The binder covers a mostly helical surface of the RNA polymerase sigma factor SigI from Mycobacteriaceae. Small alanine and valine side chains make up much of this patch, alongside polar and charged residues on the helices and a nearby loop. The binder is an antibody Fv, numbered sequentially along each chain. All structures and binding effects described here are computed, and none has been measured.

Target sequence: MAGAAPAAVGVDAAEHRQVTDAFITACANGDLAALASVLDPSVWGVGTVLTDPALRQVNHGRHDVATNLLRYLGPGATVVSAAEPVLLAYDRRRLFAVVVLTIRDGLVLKIEATADPSARTQ

Starting Fv: VH: QVQLVESGGGVVKPGGSLRVSCVVSGFSIYDDVMHWVRQAPGKGLEWVSSIGLFSGPTNYAESVKGRFTISRDNAKNSLYLQMNSLRAEDTAVYYCARGRYGVAYGVWLDPWGQGTLVTVSS VL: QAVVTQPPSVSGAPGQRVIISCTGSGSSLGAGNYVHWYQQLPGTAPKLLIYGNSKRPSGVPDRFSGSKSGTSASLAITGLQAEDEADYYCQSSENLYILVFGGGTKLTVL

Predicted starting complex, target first:
Amino acid sequence: MAGAAPAAVGVDAAEHRQVTDAFITACANGDLAALASVLDPSVWGVGTVLTDPALRQVNHGRHDVATNLLRYLGPGATVVSAAEPVLLAYDRRRLFAVVVLTIRDGLVLKIEATADPSARTQ
Amino acid sequence: QVQLVESGGGVVKPGGSLRVSCVVSGFSIYDDVMHWVRQAPGKGLEWVSSIGLFSGPTNYAESVKGRFTISRDNAKNSLYLQMNSLRAEDTAVYYCARGRYGVAYGVWLDPWGQGTLVTVSS
Amino acid sequence: QAVVTQPPSVSGAPGQRVIISCTGSGSSLGAGNYVHWYQQLPGTAPKLLIYGNSKRPSGVPDRFSGSKSGTSASLAITGLQAEDEADYYCQSSENLYILVFGGGTKLTVL
């Protein structure tokens, strides 16, 4: 689903990669302020945690979203870019989360994630 | 809608003190970098001070360092500039402005308040 | 101390194209620095005109355009109109918190 007009596609892809790289780096460093700075002030996140029964969480705002992101994607996790706009999060070599970013104006506006906590070590 | 409204300007003698305020609606000042910019009559824009998001640092232009203090009150969603040891050259319209940031776009100000006039005169 | 420099004035006739320059150094307008432009109509607060070197916010006509090359940036105004008579400021930053403004350029429409 590449909906962008031809004139904007190349610029949007490069911008997306820059934002995604900044996001991944901030998570890896556990840097709350750096992570918050790449989130839109109106950012919100929807997470599904695959417990039994599954748990659904919604967070709003830079501070709360960034704090929650670091809980799952901070140091100890390896976050890599897959096919745009998808990120994959690993604990060592085991996939535990899939994350989809919506990017607007050089910032992350929305985060949609599905996580399997049983795939992580305690 | 986003609004920034400055107040507290007035006439003060050299050596005096004055506090200007900026009441913000439409976003949380805790979640953004906030700025003061001033403009002396008939002159250009001069950056004065900023305060980082969350518990981030305060910064000052060399011309006001040690005399001015930026602060905010999150409960009132208000930004302040305490100006002490005022001088004639501090006479200006003082604007508050919302700091914006985007990866690969830099740091800019949008929107600005309407400004409040501070006159330092004997 | 980082600075960016603008000519104090430029002028043009209605319908013409004018360019307002903003020049700096590696520390103020080098790689990794971005330039933003503000329009200040007489008696009003500044208004964002261009951000991120060349991005136009909603509501700004496309006859305003920005560019940056090396340590120089330009604001171009085509189809000049009487209401474009204003002061124009370029702005860069030293970091996420500290900003640098140019001295401003007064545009006169003849």

At the start, heavy-chain CDR-H1 and CDR-H2 meet target Ala36, Arg62 and His63. CDR-H3 lies against target Glu15, Gln18, Val19, Ser37, Val38 and the loop at Asp105 and Gly106. Each mutant is compared with the parent sequence, the best design up to that point.

## Mutant 1: Tyr105Lys

Heavy-chain Tyr105Lys is predicted to impair binding and is dropped. The tyrosine hydrogen-bonds to target Glu15 and rests against it, Asp105 and Gly106. Lysine looks suited to these acidic neighbours, but the mutant cannot be placed reliably. Its charge may not make up for the lost ring contacts.

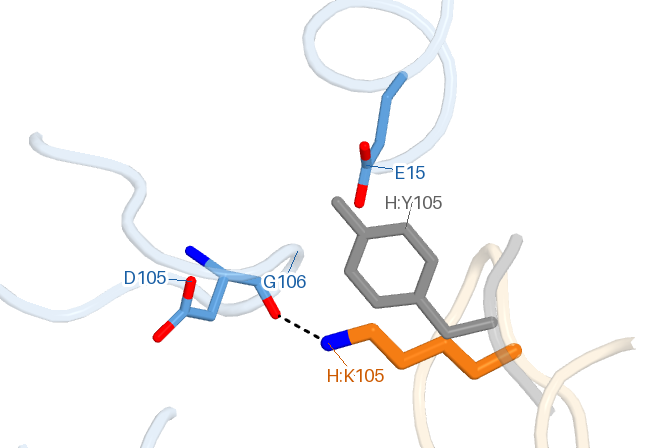
Heavy-chain Tyr105Lys, with the old side chain gray, the new one orange, and target Glu15, Asp105 and Gly106 blue. Throughout, dashed lines are the polar contacts of just the one model drawn; the text counts only contacts that most of the models share.

## Mutant 2: Val103Leu

With heavy-chain Val103Leu, predicted affinity is lower, so valine stays. It sits among target Gln18, Val19 and Val38, and its backbone hydrogen-bonds to that of Gly106. The leucine mutant has no well-defined binding mode, perhaps because the longer side chain lacks room.

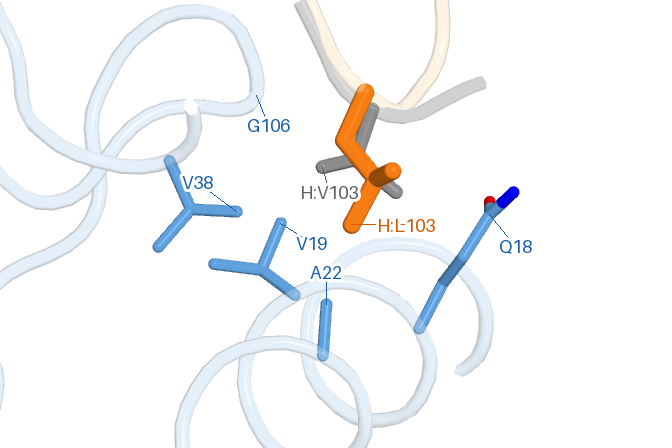
Heavy-chain Val103Leu among target Gln18, Val19, Ala22, Val38 and Gly106.

## Mutant 3: Val103Pro

The modelled interface improves greatly with heavy-chain Val103Pro, which enters the parent sequence. Proline keeps the contacts with target Val19 and Val38 and adds Ala22, while giving up Gln18 and the hydrogen bond to Gly106. Heavy-chain Ala104 now lies against target Glu15 and Gln18, and light-chain Tyr34 hydrogen-bonds to that glutamine. The compact ring probably suits this nonpolar spot and holds the loop in a favorable shape.

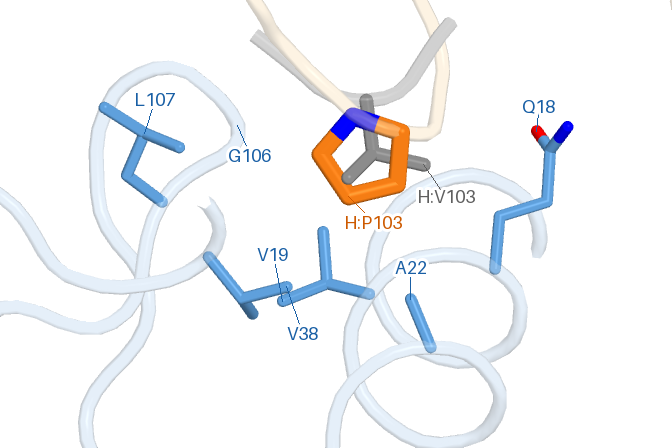
Heavy-chain Val103Pro with target Gln18, Val19, Ala22, Val38 and Gly106.

## Mutant 4: Phe54His

Heavy-chain Phe54His lowers predicted affinity sharply and is discarded. In the parent sequence, this CDR-H2 phenylalanine lies against target Leu32, Ala36, Arg62 and His63. Histidine leaves the docking uncertain, suggesting that a smaller, more polar ring covers this surface poorly.

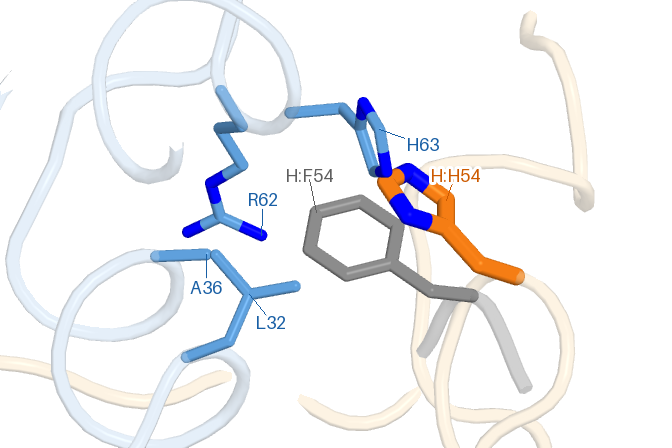
Heavy-chain Phe54His overlaid on the parent pose, beside target Leu32, Ala36, Arg62 and His63.

## Mutant 5: Pro103Arg

Heavy-chain Pro103Arg is predicted to impair binding severely, so proline remains. No dependable arrangement replaces its fit against target Val19, Ala22 and Val38. A long, charged side chain is probably hard to accommodate among these nonpolar residues.

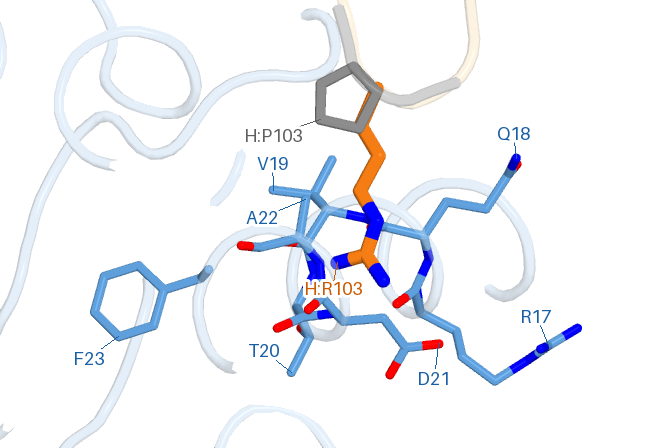
Heavy-chain Pro103Arg overlaid on the parent pose, along target Arg17 through Phe23.

## Mutant 6: Ala104Gly

The modelled interface deteriorates badly with heavy-chain Ala104Gly, and the change is dropped. Alanine touches target Glu15 and Gln18, whereas the glycine mutant has no clear placement. Removing the methyl group may both cost packing and make the loop too flexible.

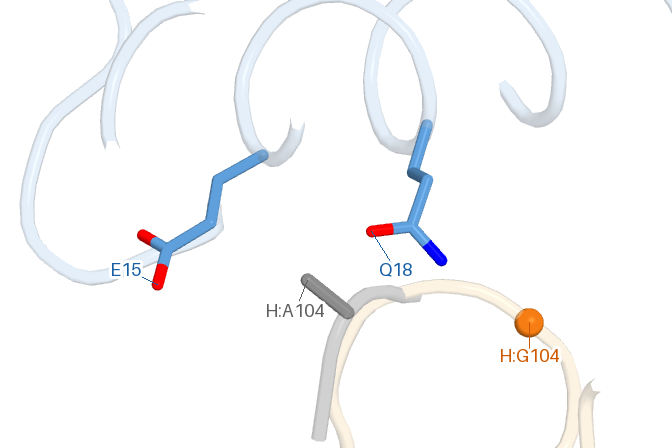
Heavy-chain Ala104Gly overlaid on the parent pose, near target Glu15 and Gln18.

## Mutant 7: Gly102Arg

Predicted affinity is higher with heavy-chain Gly102Arg, which is carried forward. Glycine only grazes target Gly106 and Leu107; arginine lies against both and hydrogen-bonds to the backbone of Asp105. Heavy-chain Pro103 also reaches target Gln18, and light-chain Leu96 reaches target Ala34.

These gains apparently outweigh the losses. Heavy-chain Asp32 gives up its salt bridge to target Arg62, and heavy-chain Phe54 and Tyr105 part from target Leu32 and Asp105, respectively.

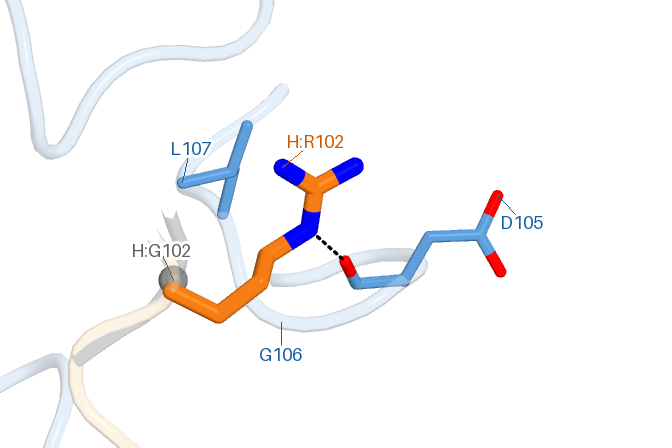
Heavy-chain Gly102Arg beside target Asp105, Gly106 and Leu107.

## Mutant 8: Pro103Val/Ala104Val

Heavy-chain Pro103Val/Ala104Val gives much lower predicted affinity and is rejected. Val103 misses target Val38, while Val104 keeps alanine's partners. Heavy-chain Tyr105 loses its hold on target Glu15, and light-chain Tyr34 its hydrogen bond to target Gln18. New contacts from heavy-chain Tyr30 to target His63 and heavy-chain Phe54 to target Leu32 do not compensate. The valines may shift CDR-H3, but their separate shares are unknown.

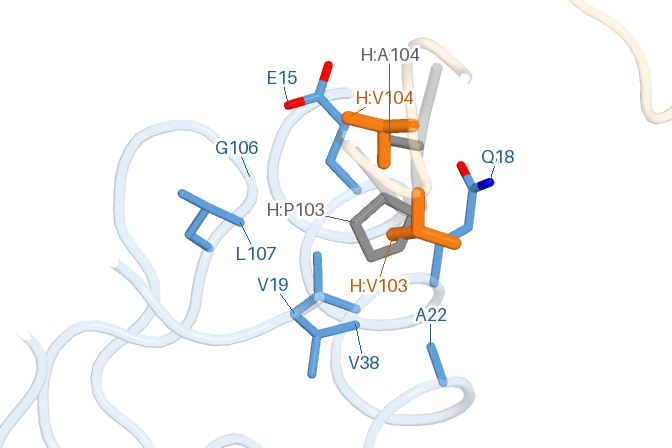
Heavy-chain Pro103Val/Ala104Val with target Glu15, Gln18, Val19, Ala22 and Val38.

## Mutant 9: Phe54Leu/Pro103Asn

Heavy-chain Phe54Leu/Pro103Asn is predicted to impair binding greatly, and neither change is kept. The pair removes the aromatic ring facing target Ala36, Arg62 and His63 and puts a polar amide where proline meets target Val19, Ala22 and Val38. Either could explain why no reliable complex emerges.

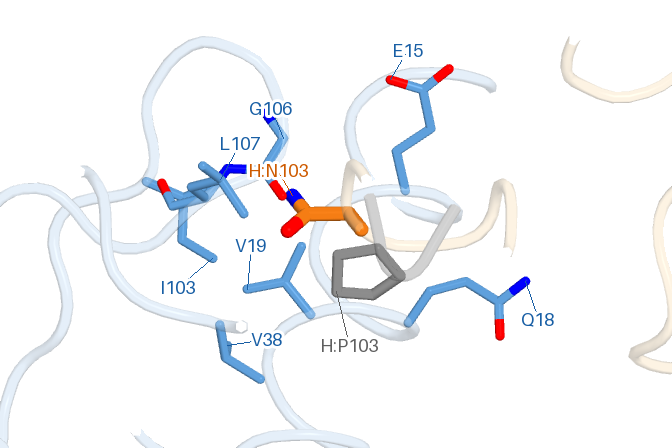
Heavy-chain Pro103Asn overlaid on the parent pose, near target Gln18, Val19, Val38 and Gly106.

## Mutant 10: Ala31Ser

Light-chain Ala31Ser leaves predicted affinity essentially unchanged, and the parent sequence stands. Neither side chain makes lasting contact with the target from this CDR-L1 position, which probably explains why the added hydroxyl matters little.

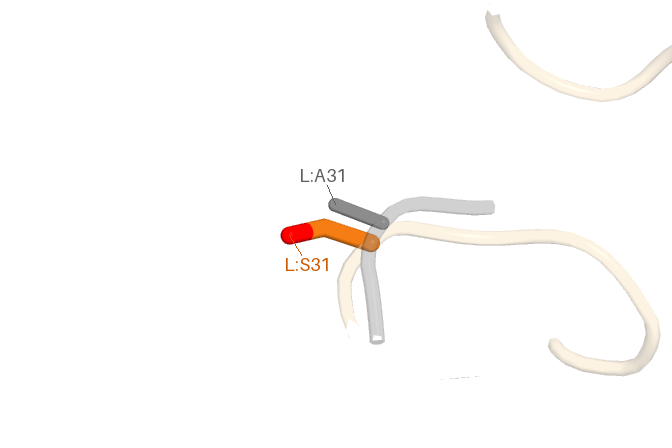
Light-chain Ala31Ser, with no target residue near enough to draw.

## Mutant 11: Phe54Leu/Pro103Val

With heavy-chain Phe54Leu/Pro103Val, the modelled interface deteriorates sharply, and both changes are dropped. Leucine keeps phenylalanine's partners, but valine loses target Val19 and Val38, and heavy-chain Ala104 loses target Gln18. Together with mutant 3, this suggests that removing proline contributes, although leucine may carry its own cost.

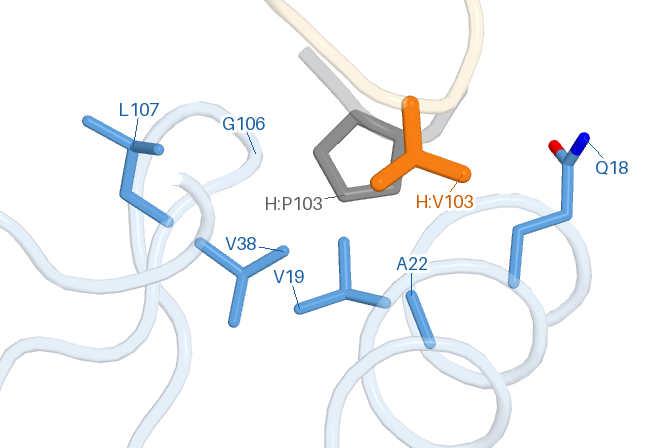
Heavy-chain Pro103Val among target Gln18, Val19, Ala22 and Val38.

## Mutant 12: Asp31Gly/Leu53Tyr

Predicted affinity is far lower for heavy-chain Asp31Gly/Leu53Tyr, which is set aside. Glycine preserves the backbone hydrogen bond to target Arg62. Tyrosine meets target Ala33 and Ser37 where leucine met Ala36. Heavy-chain Ala104 loses target Gln18, and light-chain Leu96 loses target Ala34. The bulky ring may displace the Fv, or glycine may loosen CDR-H1.

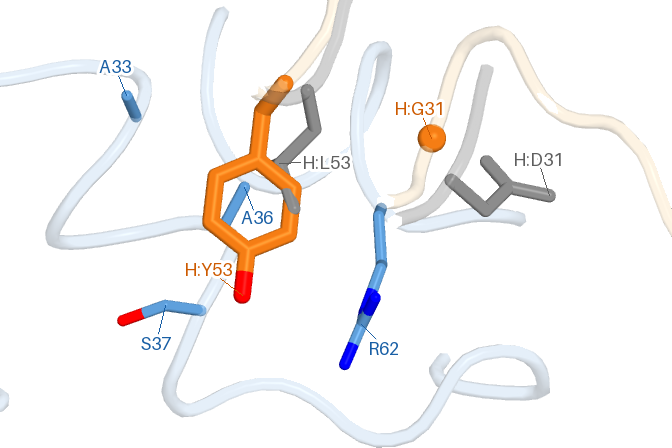
Heavy-chain Asp31Gly/Leu53Tyr with target Ala33, Ala36, Ser37 and Arg62.

## Mutant 13: Asp32Phe/Tyr105Arg

Heavy-chain Asp32Phe/Tyr105Arg is predicted to improve binding, and both changes join the parent sequence. Arg105 forms a salt bridge with target Glu15 in place of tyrosine's hydrogen bond and packing. Phe32 just brushes target Pro41, where aspartate had no stable partner. Heavy-chain Arg102 gains a salt bridge to target Asp105 and heavy-chain Asp31 settles against target Arg62, while heavy-chain Pro103 loses target Gln18.

Charge pairing is a plausible reason, but neither change is tested alone. Lysine at 105 fares poorly in mutant 1, so arginine's shape or the surrounding sequence may also matter.

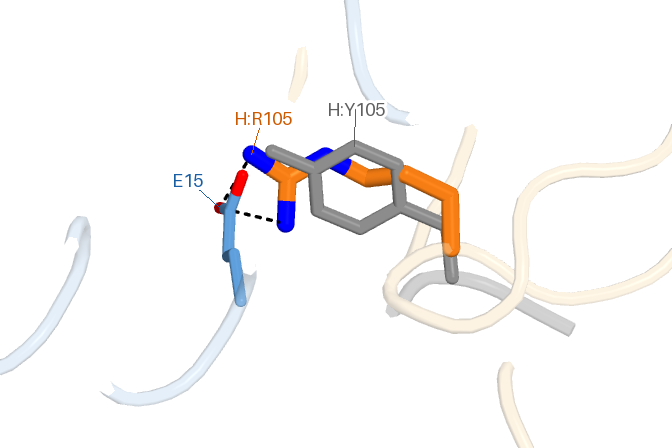
Heavy-chain Tyr105Arg beside target Glu15.

## Mutant 14: Phe54Tyr/Arg102His

The modelled interface deteriorates greatly with heavy-chain Phe54Tyr/Arg102His, so the parent sequence is retained. The mutant's placement is too uncertain to show why. Histidine, shorter and mostly neutral, probably cannot reproduce arginine's bonds to target Asp105, and tyrosine's hydroxyl may fit poorly near target Ala36, Arg62 and His63.

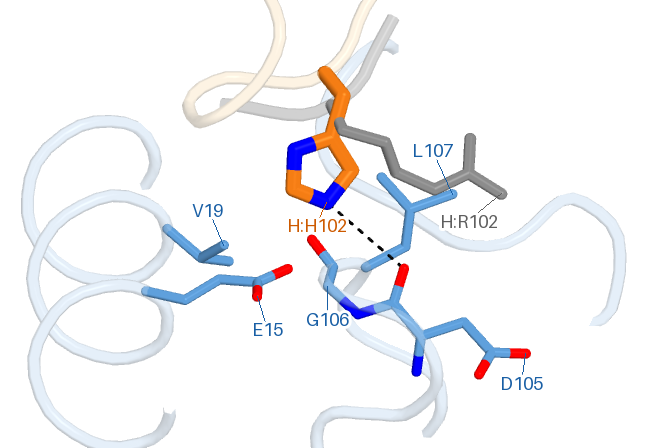
Heavy-chain Arg102His with target Glu15, Val19, Asp105, Gly106 and Leu107.

## The resulting design

The best design is mutant 13, which carries heavy-chain Asp32Phe/Gly102Arg/Val103Pro/Tyr105Arg. Its predicted affinity is far higher than that of the starting Fv.

Final Fv: VH: QVQLVESGGGVVKPGGSLRVSCVVSGFSIYDFVMHWVRQAPGKGLEWVSSIGLFSGPTNYAESVKGRFTISRDNAKNSLYLQMNSLRAEDTAVYYCARGRYRPARGVWLDPWGQGTLVTVSS VL: QAVVTQPPSVSGAPGQRVIISCTGSGSSLGAGNYVHWYQQLPGTAPKLLIYGNSKRPSGVPDRFSGSKSGTSASLAITGLQAEDEADYYCQSSENLYILVFGGGTKLTVL

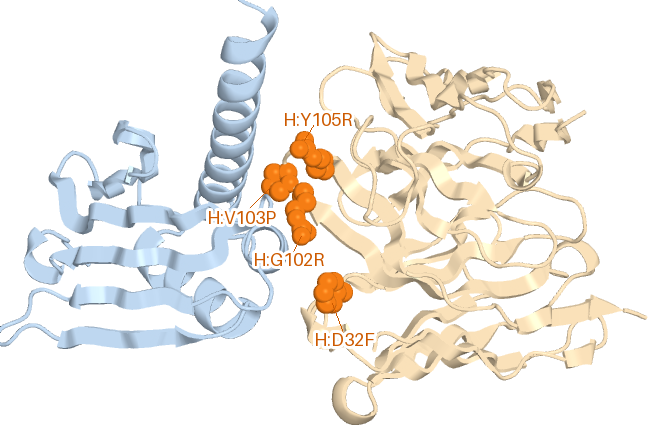
The whole final complex, with the target pale blue, the binder pale orange and the changed side chains as orange spheres.

On this target, the predictions favor an interface built around heavy-chain positions 102 to 105. Proline at 103 gives the largest gain, fitting against target Val19, Ala22 and Val38. Alanine at 104 suits target Glu15 and Gln18. Arginine at 102 engages target Asp105, and arginine at 105 pairs with target Glu15, though its benefit is seen only alongside heavy-chain Phe32. Elsewhere, the models favor heavy-chain Phe54 against target Ala36, Arg62 and His63, with light-chain Tyr34 and Leu96 adding support at target Gln18 and Ala34.

In the heavy chain, the predictions argue against long or charged side chains at 103, glycine at 104, histidine at 54 and, at least in the starting sequence, lysine at 105. Other replacements at 53, 54, 102 and 104 fare poorly only in pairs, so the case against them is weaker. Overall, the models prefer compact, rigid packing on the target's nonpolar patch, flanked by arginines that reach its acidic residues.